# Side-chain changes in a minibinder against a DUF4864 domain-containing protein

Target, a DUF4864 domain-containing protein from Roseobacteraceae: MFKALITATVLGLAPLTALGNEMTDVISDQLQAFQRRDVGAAWEYASPMIQGQFVDPRSFAHIVEQGYGPIWNNATVRFGMNMVQDGRVIQTVIVTDQTGQTQGYEYDMIETDAGWKVNGVRPIDVADVAV

Starting 73-residue binder: LSPQERRIAEWLKGIPPEDAEKVLSWAEKLKDKHGLSDKEFEAILRAAAFLYKQGVVKDEATARHLMEGVINQ

A model of the two together, with the target as the first chain:
């Protein structure tokens, strides 16, 4: 009983390093694409739902530049806690911009056949990010 | 409801009714100001409603600023 429970607990836990690395790598890679102004690369990390709403990469980039300034001008990111449910992840982050100012975000992440995609980003208070 | 009205209702779903009326009004003003087609109007309304739900768009000035940038792309 207890050995089976311990084994089931281990088998029931997703490898945090493998899942976290792939998903957070997508967030980091999109942020790096914004740093180099590669809007086409950043667009490819957006989910089909996001791409359907913003028509094309230039419109998407405009929204990020004007509505998500700290992401558009990001320098670094720190990853907080996440919640995983049914192939979706709400990943919290702290973004530090080029001026050293910080902003918290919730990244709504989905896993697709083409990999992890960004499905939404909500501004939150930095104090609400549990790192 | 017409097919367009059904799509609009779906995009505004989850927004409190008084705020949904505001978001719709902002998109209608932009349609009139810029002479948008129905397709263009629906695109900016859908985007504005989504950004409202994300907490990025909270008032008419922000909605106009973001959406006019999209229109002018």
């Amino acid at each position: 009983m207890f050995k089976a429970l311990i084994t089931a607990t281990v088998l029931g836990l997703a490898p945090l390093t493998a899942l976290g690395n792939e998903m957070t790598d997508v967030i980091s890679d999109q942020l790096q694409a914004f740093q180099r102004r590669d809007v086409g690369a950043a667009w490819e990390y957006a989910s089909p739902m996001i791409q359907g709403q913003f028509v094309d990469p230039r419109s998407f980039a405009h929204i990020v530049e004007q509505g998500y300034g700290p992401i558009w001008n990001n320098a670094t990111v720190r990853f907080g806690m996440n919640m995983v449910q049914d192939g979706r992840v709400i990943q919290t982050v702290i973004v530090t911009d080029q001026t050293g100012q910080t902003q918290g975000y919730e990244y709504d992440m989905i896993e697709t056949d083409a990999g992890w995609k960004v499905n939404g980003v909500r501004p939150i208070d930095v104090a609400d990010v549990a790192v | 409801l017409s097919p367009q009205e059904r799509r609009i209702a779906e995009w505004l779903k989850g927004i409190p009714p008084e705020d949904a009326e505001k978001v719709l009004s902002w998109a209608e003003k932009l349609k009139d100001k810029h002479g948008l087609s129905d397709k263009e109007f629906e695109a900016i309304l859908r985007a504005a409603a989504f950004l409202y739900k994300q907490g990025v768009v909270k008032d008419e000035a922000t909605a106009r600023h973001l959406m006019e940038g999209v229109i002018n792309q």

The target site was mostly helical, running from M49 to Y68, with strand residues G120 to P123 alongside. It offered greasy side chains (M49, I50, F54, I63) among polar ones (Q53, R58, H62, Q66). The binder met it with helix 3, helix 4 and the loop between them.

All structures and outcomes here were computed, by predicting and comparing complexes, and none was measured.

## S2T and V70I

Compared with the starting design, S2T with V70I was predicted to enhance affinity. Binder position 2, in a loop, made no steady contact either way. In helix 4, V70 had touched only target I63, while the longer isoleucine also reached F54 and S59. Fuller packing was the likely benefit, though neither change was tested alone. Both were carried forward.

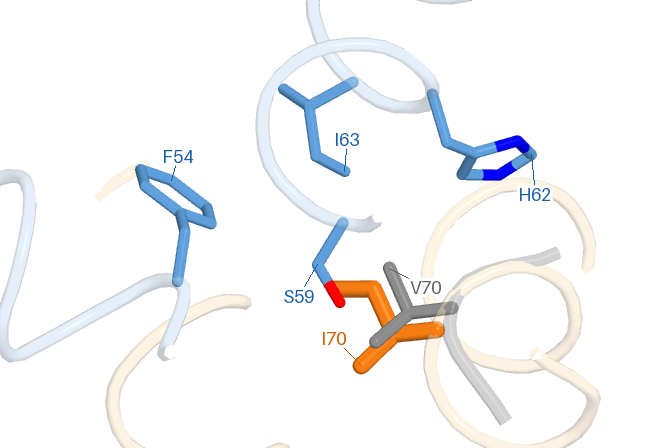
V70I beside target F54, S59, H62 and I63, with the old side chain gray, the new one orange and target residues blue. Only one of the repeated predictions is pictured each time, with dashes for its possible hydrogen bonds; some don't hold up in repeat predictions, and the text doesn't count them.

## L51A and G69R

L51A with G69R was expected to weaken binding greatly relative to the best design so far. No reliable pose emerged. Binder L51, in helix 3, had rested on target F54 and I63, and alanine probably left a gap there, although arginine replacing a glycine near target H62 could also have contributed. Neither change was kept.

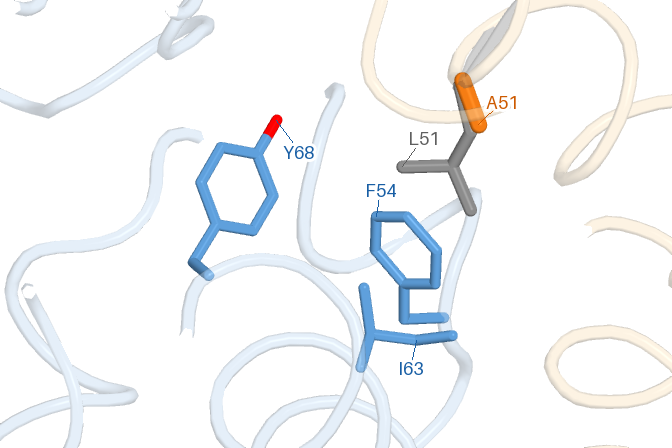
L51A near target F54, I63 and Y68, with the variant laid onto the earlier design's pose.

## A43P and R46H

With A43P and R46H in helix 3, the modelled binder held the target about as before. Binder position 43 lost its faint touch on target Q53. Where R46 had leaned on Q53, histidine hydrogen-bonded to its backbone and met target F54. The pose shifted, seemingly trading old contacts for comparable new ones, and the pair was set aside.

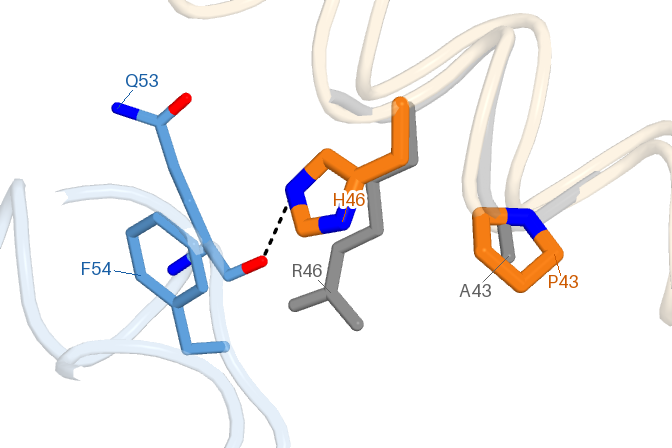
R46H and A43P near target Q53 and F54, with the old binder laid onto the new pose.

## W11F and A47L

W11F with A47L was predicted to enhance affinity greatly over the best design so far. Binder position 11, in helix 1, stayed off the interface. In helix 3, A47 had touched target F54, and leucine bridged F54 and I63, while binder F50 and L51 came away from F54. Leucine plausibly filled this greasy patch better, but an indirect effect of W11F could not be excluded. Both changes were carried forward.

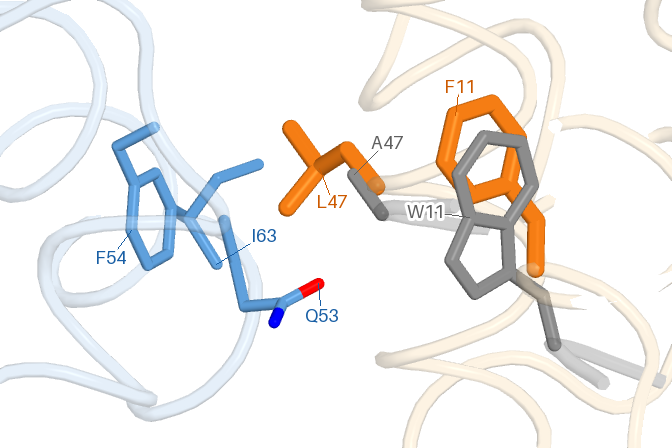
A47L and W11F, with target Q53, F54 and I63.

## L47Q and L66F

L47Q with L66F was expected to weaken binding severely. The complex had no dependable pose. Both binder leucines had covered target I63, with L66 doing so from helix 4. A polar amide and a bulky ring may each have suited that surface poorly. The leucines stayed.

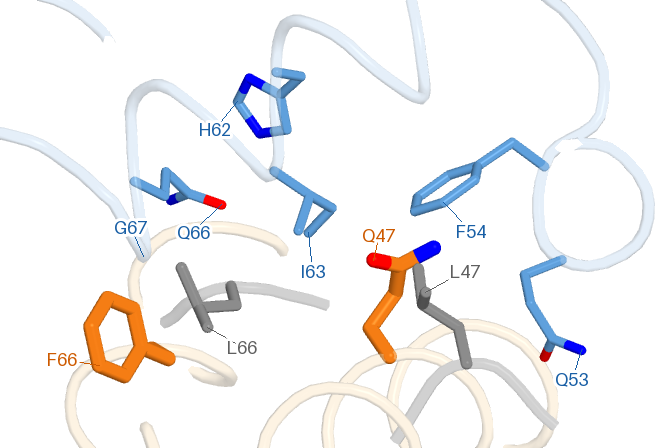
L66F and L47Q near target F54, H62, I63 and Q66.

## R46Y and Q73E

Carrying R46Y and Q73E, the binder was predicted to bind far more loosely. Tyrosine lay against target Q53 but lost R46's hydrogen bond to the target G52 backbone. At the binder's C-terminus, glutamate turned Q73's hydrogen bond with target R58 into a salt bridge, yet sat near target D56, whose like charge may have offset the gain. The variant was dropped.

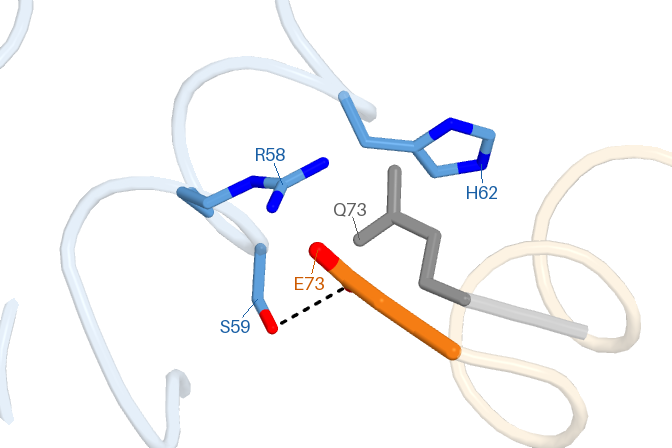
Q73E beside target R58, S59 and H62.

## L66M and G69R

Against the best design so far, L66M with G69R was predicted to reduce affinity. Methionine still covered target I63 and Q66 and reached G67, but the binder's backbone hydrogen bond to target H62 disappeared. Arginine, in helix 4, added a hydrogen bond to H62 and a salt bridge to target E65. Such exposed polar contacts compete with water and may have been worth little. Neither change stayed.

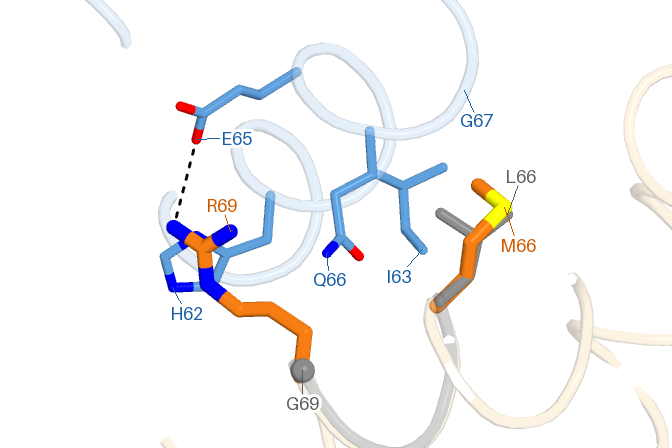
L66M and G69R near target H62, I63, E65 and Q66.

## R46H and G69Q

R46H with G69Q was expected to weaken binding substantially. Histidine bonded to target Q53 instead of the G52 backbone, and the new glutamine only grazed target Q66. Binder L66 and I70 lost their contacts with target H62, and Q73 switched from target R58 to H62. Since R46H had been tolerated in an earlier variant, a disturbed helix 4 was a plausible cause. Both were rejected.

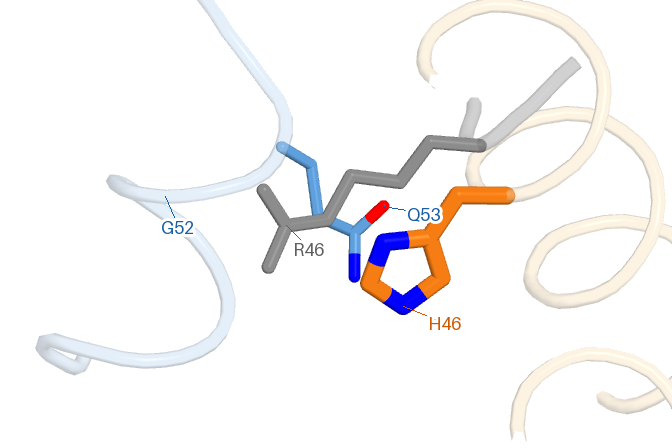
R46H beside target G52 and Q53.

## R46H and Q54W

With R46H and Q54W, the modelled binder held on much more weakly. Histidine again bonded to target Q53. Binder Q54, in helix 3, had hydrogen-bonded to the backbone of target V121. Tryptophan gave that up to spread over target D108 and G120 to R122, while binder V56 lost target P123. Bulk apparently made a poor substitute for a well-placed amide, and the pair was discarded.

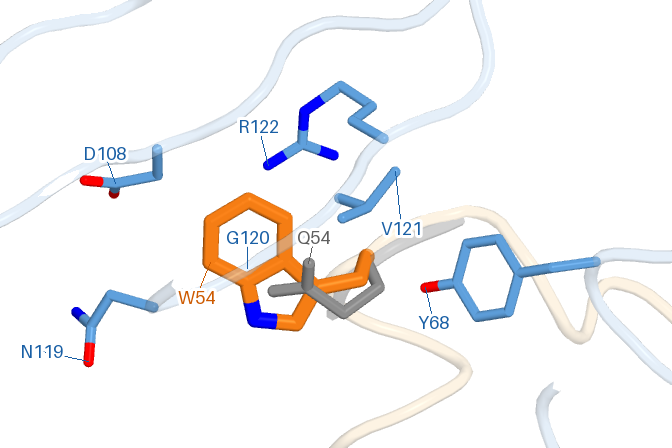
Q54W against target D108, G120, V121 and R122.

## V56S and Q73E

V56S with Q73E was predicted to reduce affinity sharply from the best design so far. Binder V56, in the connecting loop, had nestled against target G67, Y68 and P123. Serine kept only Y68, adding a hydrogen bond, and glutamate scarcely reached target R58. Lost nonpolar packing and a looser terminus could both have mattered. Neither change was retained.

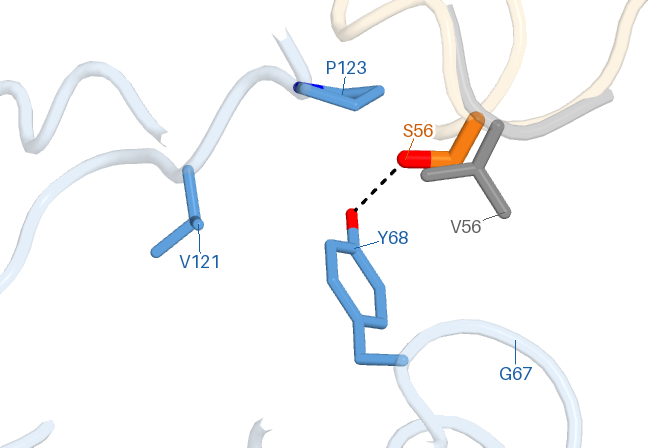
V56S near target G67, Y68 and P123.

## L51F and I70L

L51F with I70L was expected to weaken binding considerably. Binder position 70 kept the same partners, target S59, H62 and I63. Phenylalanine added target F54 and Y68 to L51's contact with I63, but binder L47 and L66 both lost I63. The ring may have crowded its neighbors off that residue. The variant was not kept.

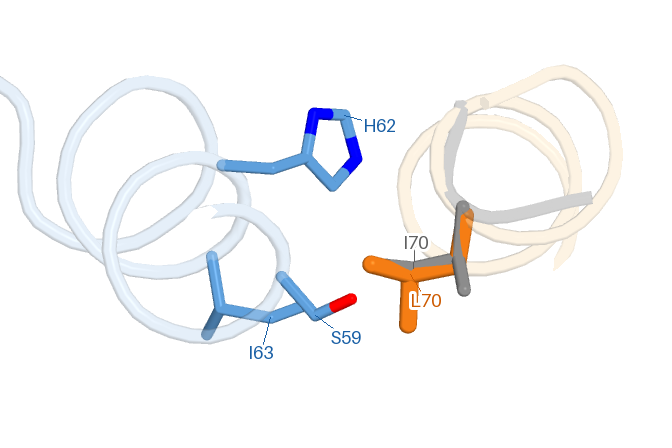
I70L against target S59, H62 and I63.

## H65T and L66Y

Given H65T and L66Y, the binder was predicted to bind more loosely. Binder H65, in helix 4, had hydrogen-bonded to target Q66, which the shorter threonine hardly reached. Tyrosine bonded to that glutamine's backbone and touched target G67, but gave up target I63 and the backbone bond to H62. That looked like a poor exchange, and both changes were dropped.

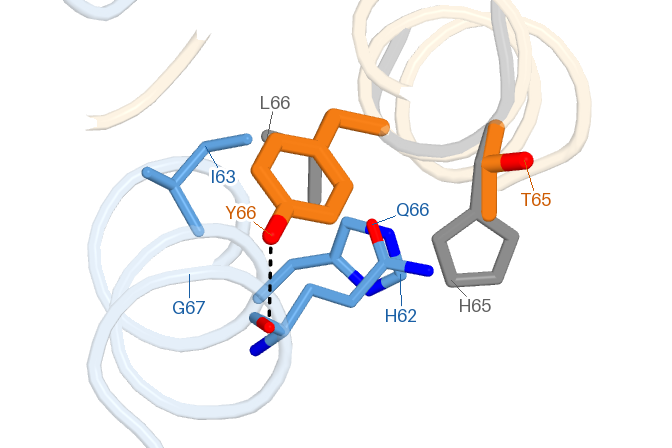
L66Y and H65T near target H62, I63, Q66 and G67.

## L66Q and I70N

Relative to the best design so far, L66Q with I70N was predicted to reduce affinity drastically. No convincing pose was found. Both binder positions had shielded target I63, and amides there would probably pay to shed water without finding polar partners. The pair was rejected.

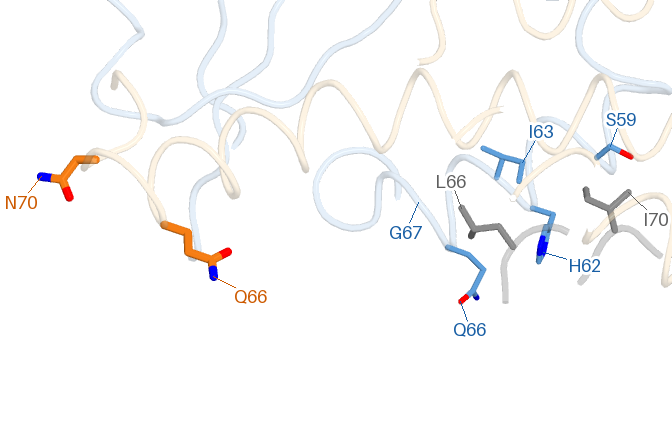
L66Q and I70N near target S59, H62, I63 and Q66, with the variant laid onto the earlier design's pose.

## R46Q and L66S

R46Q with L66S was expected to weaken binding greatly. The new glutamine bonded to the backbone of target Q53 instead of G52. Serine left target H62 and I63 and only brushed Q66. The pose shifted and binder L47 lost target F54, suggesting that the original side chains had helped seat the helices. Both were restored.

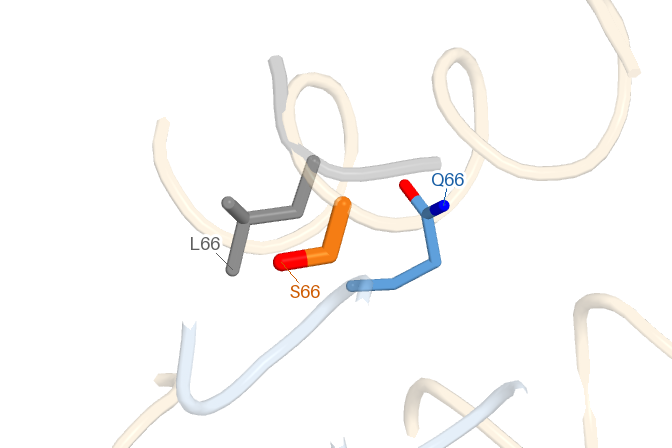
L66S near target Q66, with the old binder laid onto the new pose.

## V56T and Q73N

With V56T and Q73N, the modelled binder gripped the target less tightly. Threonine, shaped like valine, kept target G67 and Y68 and hydrogen-bonded to Y68, but lost P123. Asparagine seemed too short to preserve Q73's bond to target R58. As with serine, a hydroxyl at binder position 56 brought no evident reward, and neither change stayed.

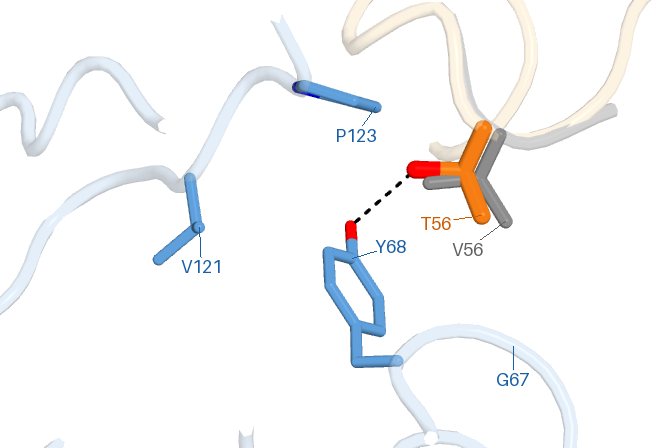
V56T near target G67, Y68 and P123.

## A43I and L47W

A43I with L47W was predicted to reduce affinity far below the best design so far. Binder position 43 remained out of steady contact. Tryptophan kept target F54 and I63 and added S59, but binder L66 lost I63 and Q73 lost its bond to target R58. The indole may have wedged helix 4 away. The variant was discarded.

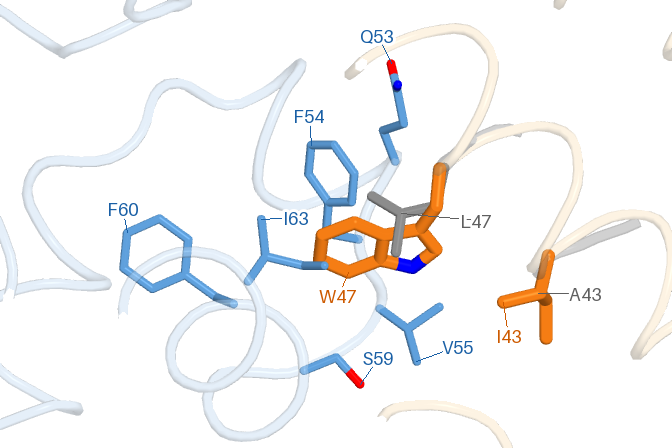
L47W and A43I, with target F54, S59 and I63.

## L51K and L66N

L51K with L66N was expected to weaken binding severely. The model settled on no trustworthy pose. A charged side chain and a polar one replaced binder leucines that had covered target I63, probably a poor match for its hydrocarbon surface. Neither was kept.

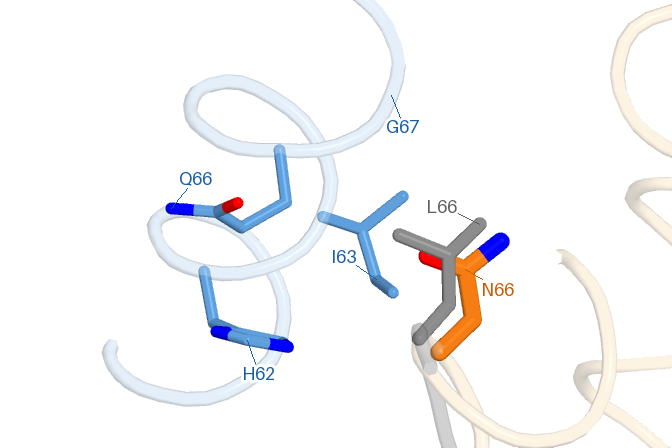
L66N near target H62, I63 and Q66, with the variant laid onto the earlier design's pose.

## L47N and G69N

Carrying L47N and G69N, the binder was predicted to bind much more loosely. Binder N47 only skimmed target F54 and I63. N69 hydrogen-bonded to target Q66, but binder H65 lost its own bond there, and L66 lost target H62 and I63. The new polar contact apparently could not repay the lost packing, and both changes were dropped.

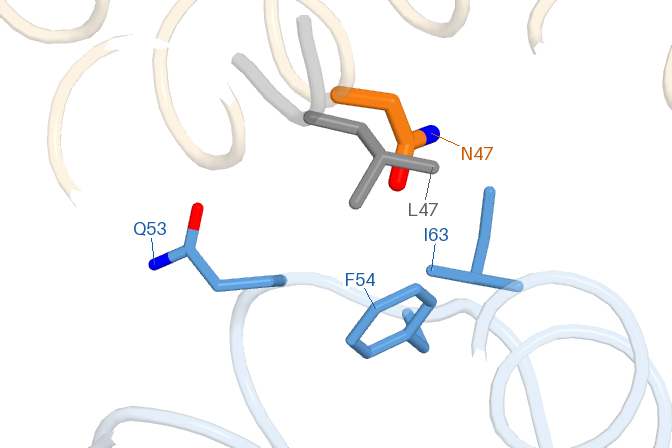
L47N near target Q53, F54 and I63.

## The best design and what this target wants

The best design combined S2T, W11F, A47L and V70I. It had a confidently modelled interface and was predicted to bind far better than the start.

Final sequence: LTPQERRIAEFLKGIPPEDAEKVLSWAEKLKDKHGLSDKEFEAILRLAAFLYKQGVVKDEATARHLMEGIINQ

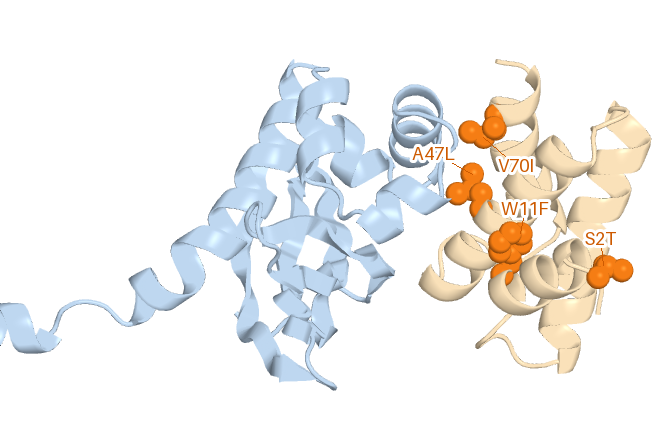
The final complex, with the target pale blue, the binder pale orange and side chains that differ from the start as orange spheres.

Changes always came in pairs, so the preferences at individual positions are inferences. The predictions favored medium-sized aliphatic side chains around target I63: leucine at binder positions 47, 51 and 66, and isoleucine at 70. Binder F50, never varied, covered target M49, I50 and Q53, while valine at 56 suited target G67, Y68 and P123.

Around that core, the predictions favored keeping the binder's polar contacts: R46 to the target G52 backbone, Q54 to the V121 backbone, H65 to Q66, and Q73 to R58. Histidine at binder position 46 was tolerated in one setting only.

They disfavored polar or aromatic replacements for the core leucines, a hydroxyl at binder position 56, an acidic residue at 73, and replacing G69. Extra hydrogen bonds, salt bridges or bulk tended to arrive at the expense of existing contacts, so the modelled advantage lay with keeping target I63 snugly covered.